# Designing a nanobody against CutA

The target is the bacterial cation tolerance protein CutA.

Target sequence: MPHTDAVVVMTTVASPDEGATLVRALLERRLIACGTLLPGSRSLYRWEGRIADEQETVILMKTRSAVLHALERAFAELHPYKVPELLALEVQWGLEKYVNWINDETSMALLS

Starting nanobody: QVQLVETGGGLVQAGGSLRLSCVASGGTFDLIVAGWFRQAPGKERDFVAGIVLYTGTTYYQDSVKGRFTISRDNAKNTVYLQMNSLKPEDTAVYYCKAVVNDPDDPPTYEAVWGRGTLVTVSS

The two are predicted to dock like this:
Amino acid sequence: MPHTDAVVVMTTVASPDEGATLVRALLERRLIACGTLLPGSRSLYRWEGRIADEQETVILMKTRSAVLHALERAFAELHPYKVPELLALEVQWGLEKYVNWINDETSMALLS
Amino acid sequence: QVQLVETGGGLVQAGGSLRLSCVASGGTFDLIVAGWFRQAPGKERDFVAGIVLYTGTTYYQDSVKGRFTISRDNAKNTVYLQMNSLKPEDTAVYYCKAVVNDPDDPPTYEAVWGRGTLVTVSS
């Protein structure tokens, strides 16, 4: 049975280059197993009485519930936005070898 | 409340061997990851070795690679550190650290330290 504490974490940044910088730093700290950058996104939201329409890069990261507190602290240090999108989505099921890889890549962060 | 107890420290001559044990107990829990750290007098606590309990994957500080082996016995909630070819610079208090999952719904995670066991390597 695969271990089920895996999560997909969503965030956004202004550009692919900012996203790559963030993902690389999180990988070096072993807070995520990988990050996928989805450039060319448009974010529409209400801001100060109008609808903003901004180009952003969505980042999907694979990690585990056990590191989320440490990930939050790292976001406060590293993410370019003051209040970043930081949403964890539970993984209901994952391929055992893939989930094991997520666990292996993120376990040393738990010992830090 | 999960507790970690280290045993196996002591005095040994350079070139000798010791085996440390770390037993986790206290309630219902799963060990997620565990490791050994050491603190020499006047120095900060340094990582020595770690193990992922589910997969058995191991990690070592470069200075102990090839000399130390971390292992586990999941049935006993025990982690071991086999220390061979000991050197005077290995002298330190060795601490066990583990992250445990309380499997209640929702699950919670807690990092726990042992009290340490002294290893002294004489020349």

The site centers on CutA's C-terminal helix, which presents polar N100 and S107, acidic D104, and hydrophobic M108, L110 and L111. A neighboring target patch includes D5, S65 and A66. Numbering is sequential along each chain and follows no antibody scheme. All structures and binding effects here are computed predictions, not experimental findings.

## 1. A34I/G35V

A34I/G35V makes predicted binding much weaker. Both small CDR1 residues originally graze target L111, and the variant cannot be placed reliably on CutA. Branched side chains may crowd the interface or disturb the nanobody's fold. The starting nanobody remains the working design.

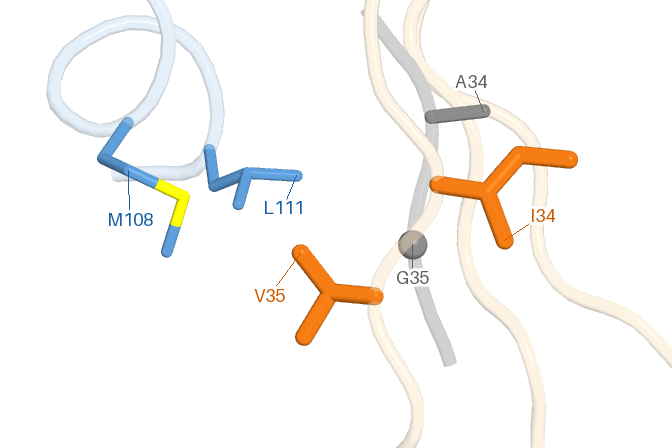
A34I/G35V near target M108 and L111, with old side chains gray, new ones orange and target residues blue. Each close-up shows one of several predicted models, with close polar atoms joined by dashes; the text goes by what most predictions agree on, which may be fewer bonds.

## 2. Y59F/Y109L

For Y59F/Y109L, the predicted binding verdict is neutral. In CDR2, phenylalanine loses tyrosine's hydrogen bond to the target D104 backbone, but still packs against M108 and adds R30. In CDR3, leucine gives up a hydrogen bond to target D5 and packing against S65 and A66, only brushing A66 and L110. Gains may offset losses, and neither substitution is kept.

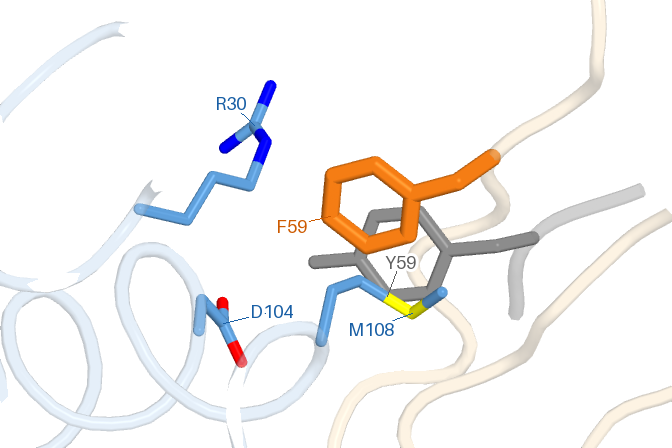
Y59F with target R30, D104 and M108.

## 3. V33M/V99T

Relative to the working design, V33M/V99T is predicted to give a much poorer binder. V33 in CDR1 normally rests against target S107, L110 and L111, and V99 in CDR3 against L110. No dependable complex emerges. Methionine may be too long, or threonine too polar, for this largely hydrophobic surface, and both valines stay.

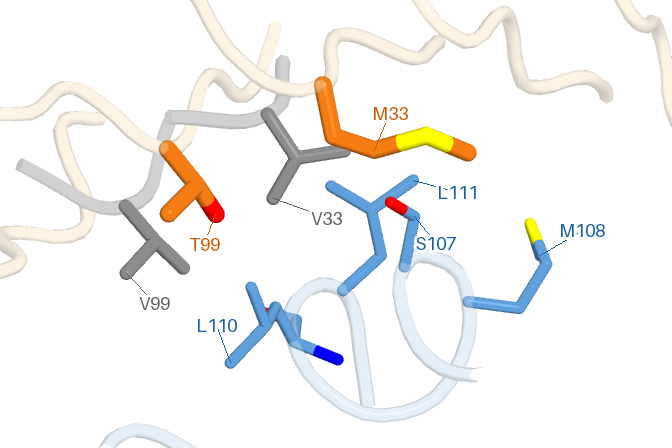
V33M/V99T with target S107, M108, L110 and L111.

## 4. V99W

The binder receives V99W, and the predicted outcome is a decline in binding. Valine's packing against target L110 gives way to an uncertain binding mode. Tryptophan is also hydrophobic, so size or shape is the likelier problem. V99 stays.

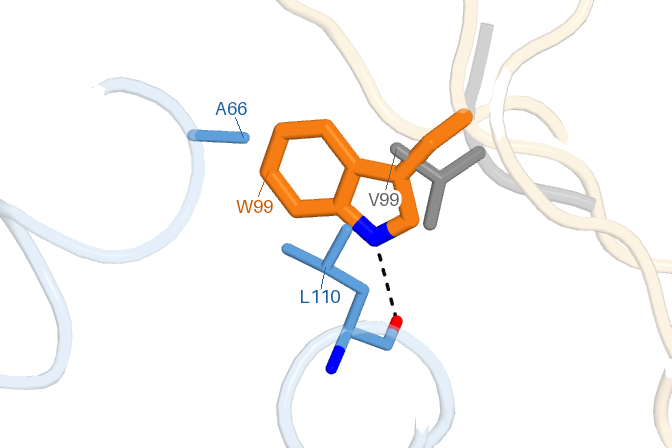
V99W with target A66 and L110.

## 5. D105N

D105N makes predicted binding essentially no different. Neither aspartate nor asparagine at this CDR3 position holds a contact with CutA, which plausibly explains why removing the charge matters little. The substitution is not kept.

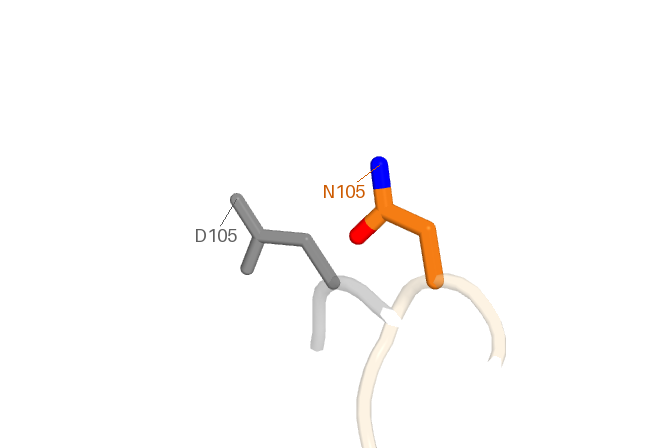
D105N, with the old binder superimposed on the new pose and no target residue close enough to draw.

## 6. T108E

For T108E, the computed binding verdict is neutral. This CDR3 position makes no lasting target contact before or after. Elsewhere, binder Y54 gains packing against target H3 without evident benefit, and the working design is unchanged.

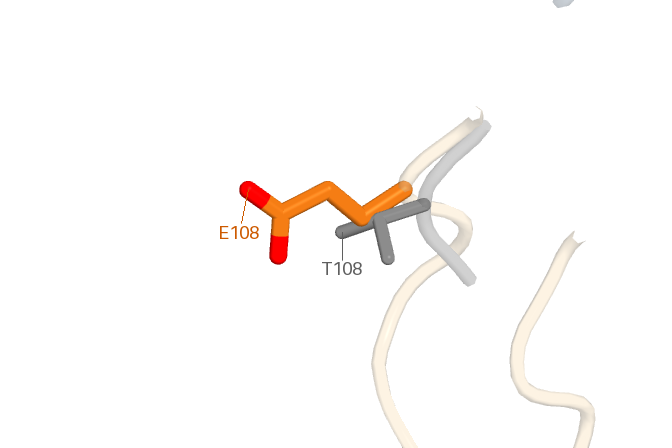
T108E, with no target residue near enough to show.

## 7. G35V/Y54V

Compared with the working design, G35V/Y54V yields a poorer predicted binder. G35 originally skims target L111, while Y54 in CDR2 lies against target N100. The variant's placement is uncertain, so crowding at 35 and lost reach at 54 are only possible explanations. The pair is dropped.

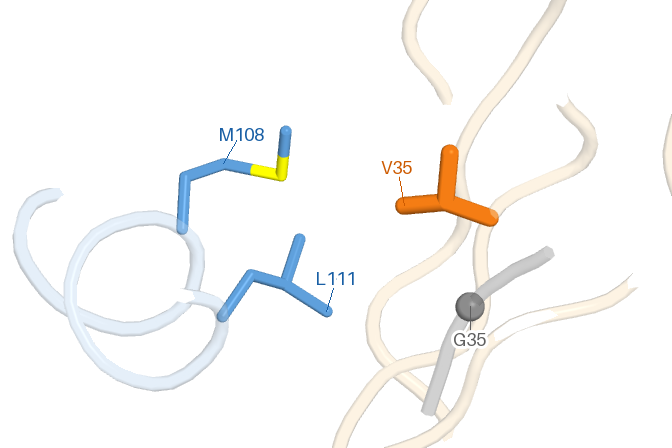
G35V with target M108 and L111.

## 8. K97Y/V99K

With K97Y/V99K, the predicted outcome is a steep decline in binding. K97 in CDR3 normally packs against target L111 and hydrogen-bonds to the backbone of L111 and S112, while binder V99 covers target L110. The variant finds no convincing fit and is discarded. Lysine suits the exposed carbonyls at a helix's end, but probably not a leucine surface.

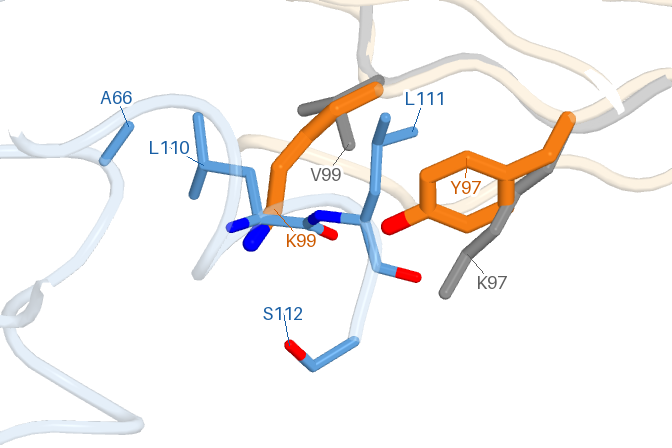
K97Y/V99K superimposed on the earlier design's pose, with target A66, L110, L111 and S112.

## 9. I32Y/V33W

I32Y/V33W makes modelled binding far weaker. I32 lightly touches target R64 and L110, and binder V33 already sits against the helix. With both enlarged, no reliable complex is found, suggesting too little room for the rings. Neither substitution is kept.

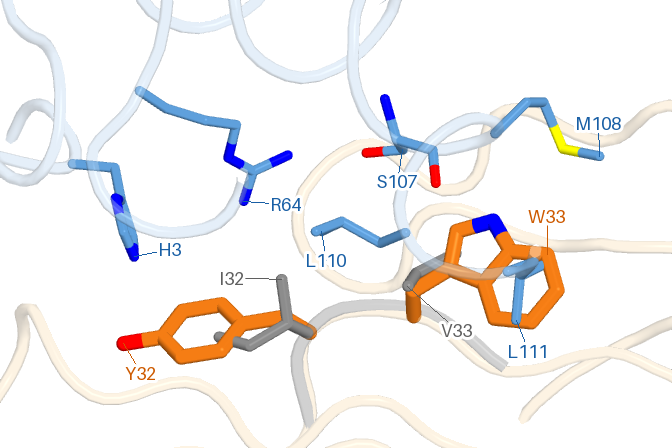
I32Y/V33W superimposed on the earlier design's pose, with target H3, R64, S107, M108, L110 and L111.

## 10. T57R/P107N

For T57R/P107N, the predicted binding verdict is favorable. In CDR2, arginine loses threonine's hydrogen bond to target D104 but still packs there, and reaches target E105 to form a salt bridge. In CDR3, asparagine hydrogen-bonds to target S65, where proline had no stable contact. Either substitution could supply the gain, and both enter the working design.

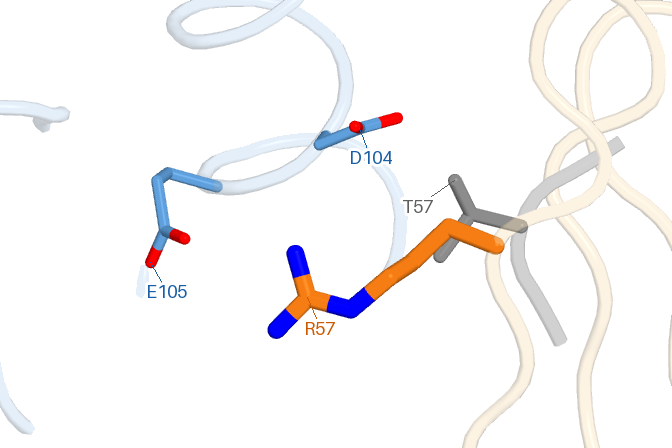
T57R with target D104 and E105.

## 11. I32L

Against this new working design, I32L makes the nanobody a poorer predicted binder. Isoleucine's glancing contacts with target R64 and L110 disappear. Such faint contacts hardly explain the result, though the altered branching may affect CDR1's shape. I32 stays.

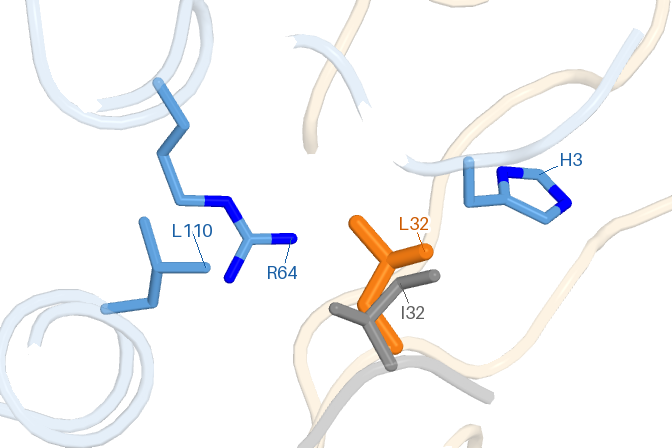
I32L with target H3, R64 and L110.

## 12. T55D

T55D is introduced, and predicted binding declines sharply. This CDR2 threonine packs against target N100 and D104 and hydrogen-bonds to D104. Aspartate still touches D104 but replaces that bond with two neighboring negative charges, which probably repel. Binder N107 also loses its hydrogen bond to target S65. The substitution is dropped.

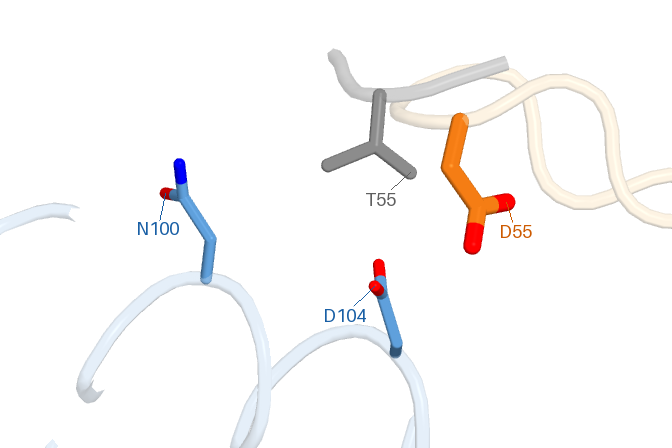
T55D with target N100 and D104.

## 13. V33Y/T55A

V33Y/T55A makes predicted binding much weaker. V33 had packed against target S107 and L111, and T55 against target N100 and D104, but the variant has no trustworthy placement. Bulk at 33 is again a suspect, although alanine also removes a hydrogen-bonding group. The working design stands.

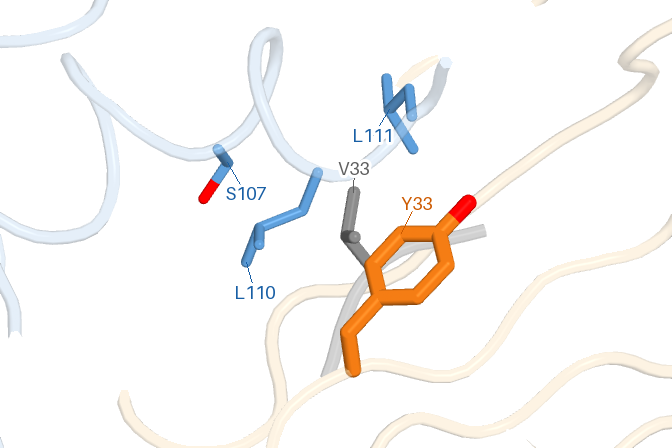
V33Y with target S107, L110 and L111.

## 14. Y54R

For Y54R, the modelled binding verdict is favorable. Arginine keeps tyrosine's packing against target N100 and trades a hydrogen bond to E96 for a salt bridge with D104. A second positive charge probably suits this acidic stretch of helix.

Other binder residues adjust: V33 gains packing against target M108, Y59 against target R30, and Y109 hydrogen-bonds to target R64. Meanwhile, binder T55 loses its N100 contact and D104 hydrogen bond, and binder R57 stops packing against D104. Y54R is carried forward.

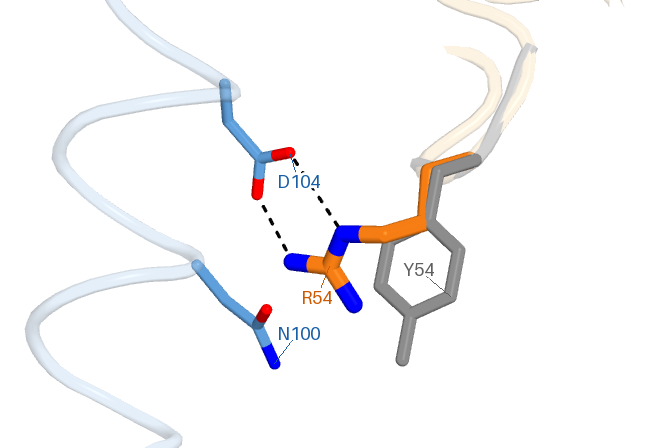
Y54R with target N100 and D104, the old binder superimposed on the new pose.

## 15. V52I/A111G

Relative to the working design, V52I/A111G gives a roughly equivalent predicted binder. In CDR2, isoleucine keeps valine's contact with target S107 and adds M108, while binder position 111 stays unengaged. Binder V33 and T55 lose packing against target M108 and D104, respectively, perhaps cancelling the gain. The pair is not kept.

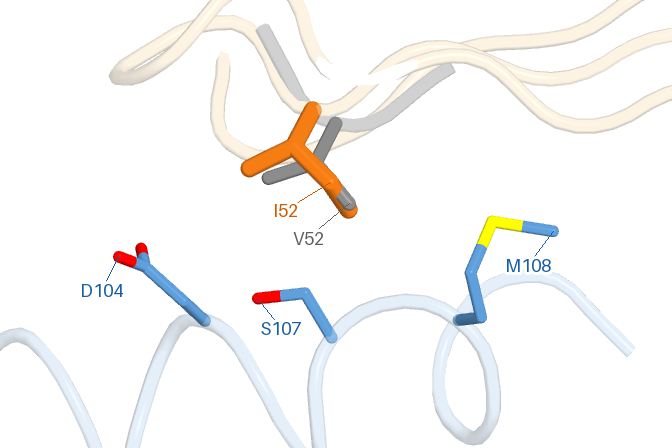
V52I with target D104, S107 and M108.

## 16. T55I/N101E

The binder receives T55I/N101E, and the predicted outcome is improved binding. Isoleucine packs against target D104, as threonine did. Threonine's hydrogen bond was already gone, so its hydroxyl may have become dispensable. Position 101 in CDR3 has no persistent target contact either way, while binder N107 gains packing against target D5. The contacts do not clearly explain the gain, and both substitutions join the working design.

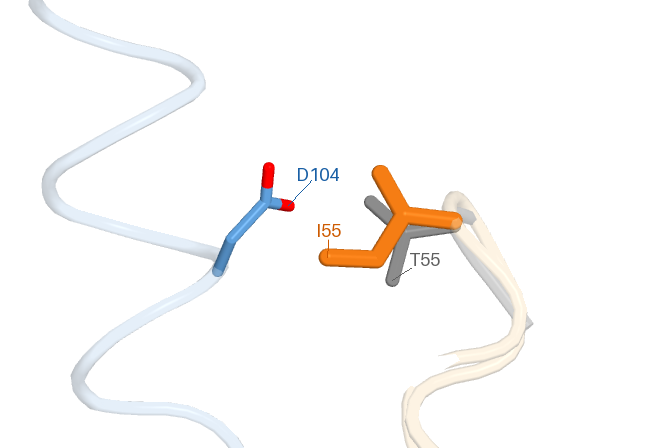
T55I with target D104.

## 17. G50Y/Y109F

G50Y/Y109F makes computed binding far weaker. In CDR2, tyrosine presses against target M108 and L111, which glycine only grazed. Binder V99 also gains L111, but framework F47 and F37 lose their packing against M108 and L111, respectively. F109 keeps target A66 and adds L110, yet cannot make tyrosine's hydrogen bonds to D5 and R64. Displaced framework packing, lost bonds or both may be responsible, and the pair is discarded.

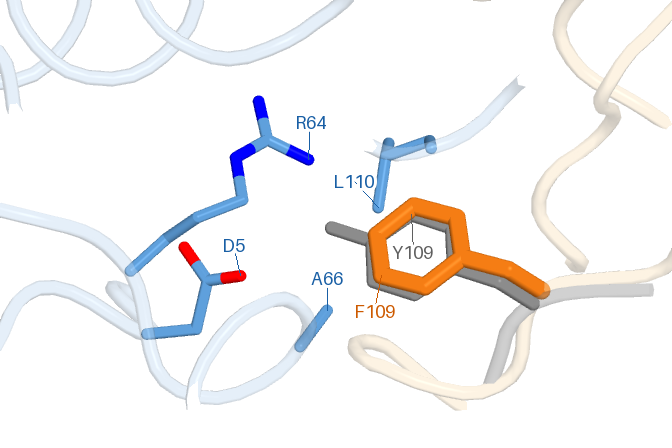
Y109F with target D5, R64, A66 and L110.

## 18. A34L/R57I

For A34L/R57I, the predicted binding verdict is unfavorable. Leucine, like alanine, only skims target L111. Isoleucine avoids arginine's proximity to the positive target R30, but forfeits the E105 salt bridge and holds no contact of its own. Binder V52 gains target M108, while binder F37 loses target L111. The missing salt bridge is a plausible but unisolated cause. Neither substitution is kept.

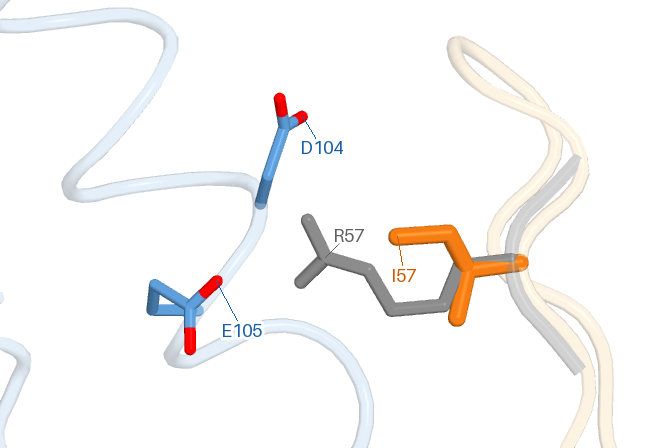
R57I with target D104 and E105.

## What CutA wants from a binder

The best design overall is variant 16, carrying Y54R/T55I/T57R/N101E/P107N. It is predicted to bind far better than the starting nanobody, with a confidently modelled interface.

Final sequence: QVQLVETGGGLVQAGGSLRLSCVASGGTFDLIVAGWFRQAPGKERDFVAGIVLRIGRTYYQDSVKGRFTISRDNAKNTVYLQMNSLKPEDTAVYYCKAVVEDPDDPNTYEAVWGRGTLVTVSS

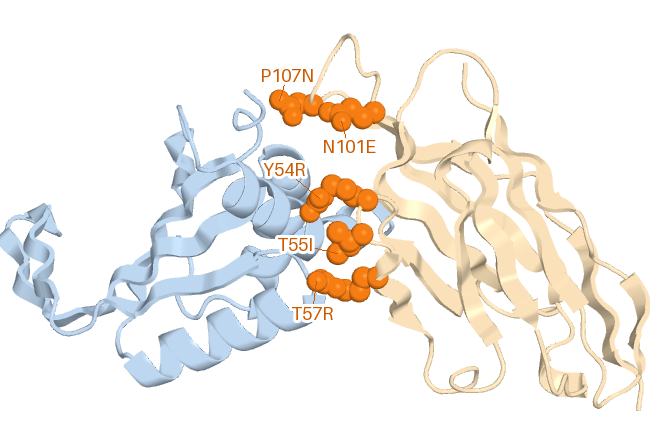
The final complex, with CutA pale blue, the nanobody pale orange and side chains that differ from the start as orange spheres.

The predictions favor positive charge facing the helix's acidic residues: binder R54 pairs with target D104, and R57 with target E105. Between them, position 55 accepts threonine or isoleucine, while aspartate is strongly disfavored.

Along target S107, M108, L110 and L111, they favor compact hydrophobic side chains at binder positions 33, 52 and 99, supported by aromatic F37, F47 and Y59. Binder K97 hydrogen-bonds to the backbone at the helix's end. Binder Y109 bonds to target D5 and R64, although an earlier paired variant tolerated leucine there.

The predictions discourage extra bulk near the helix's hydrophobic end. Every variant enlarging binder position 33, 34, 35, 50 or 99 fares worse, though only V99W isolates that effect. Shape appears to matter even at the periphery, where binder position 32 prefers isoleucine to leucine.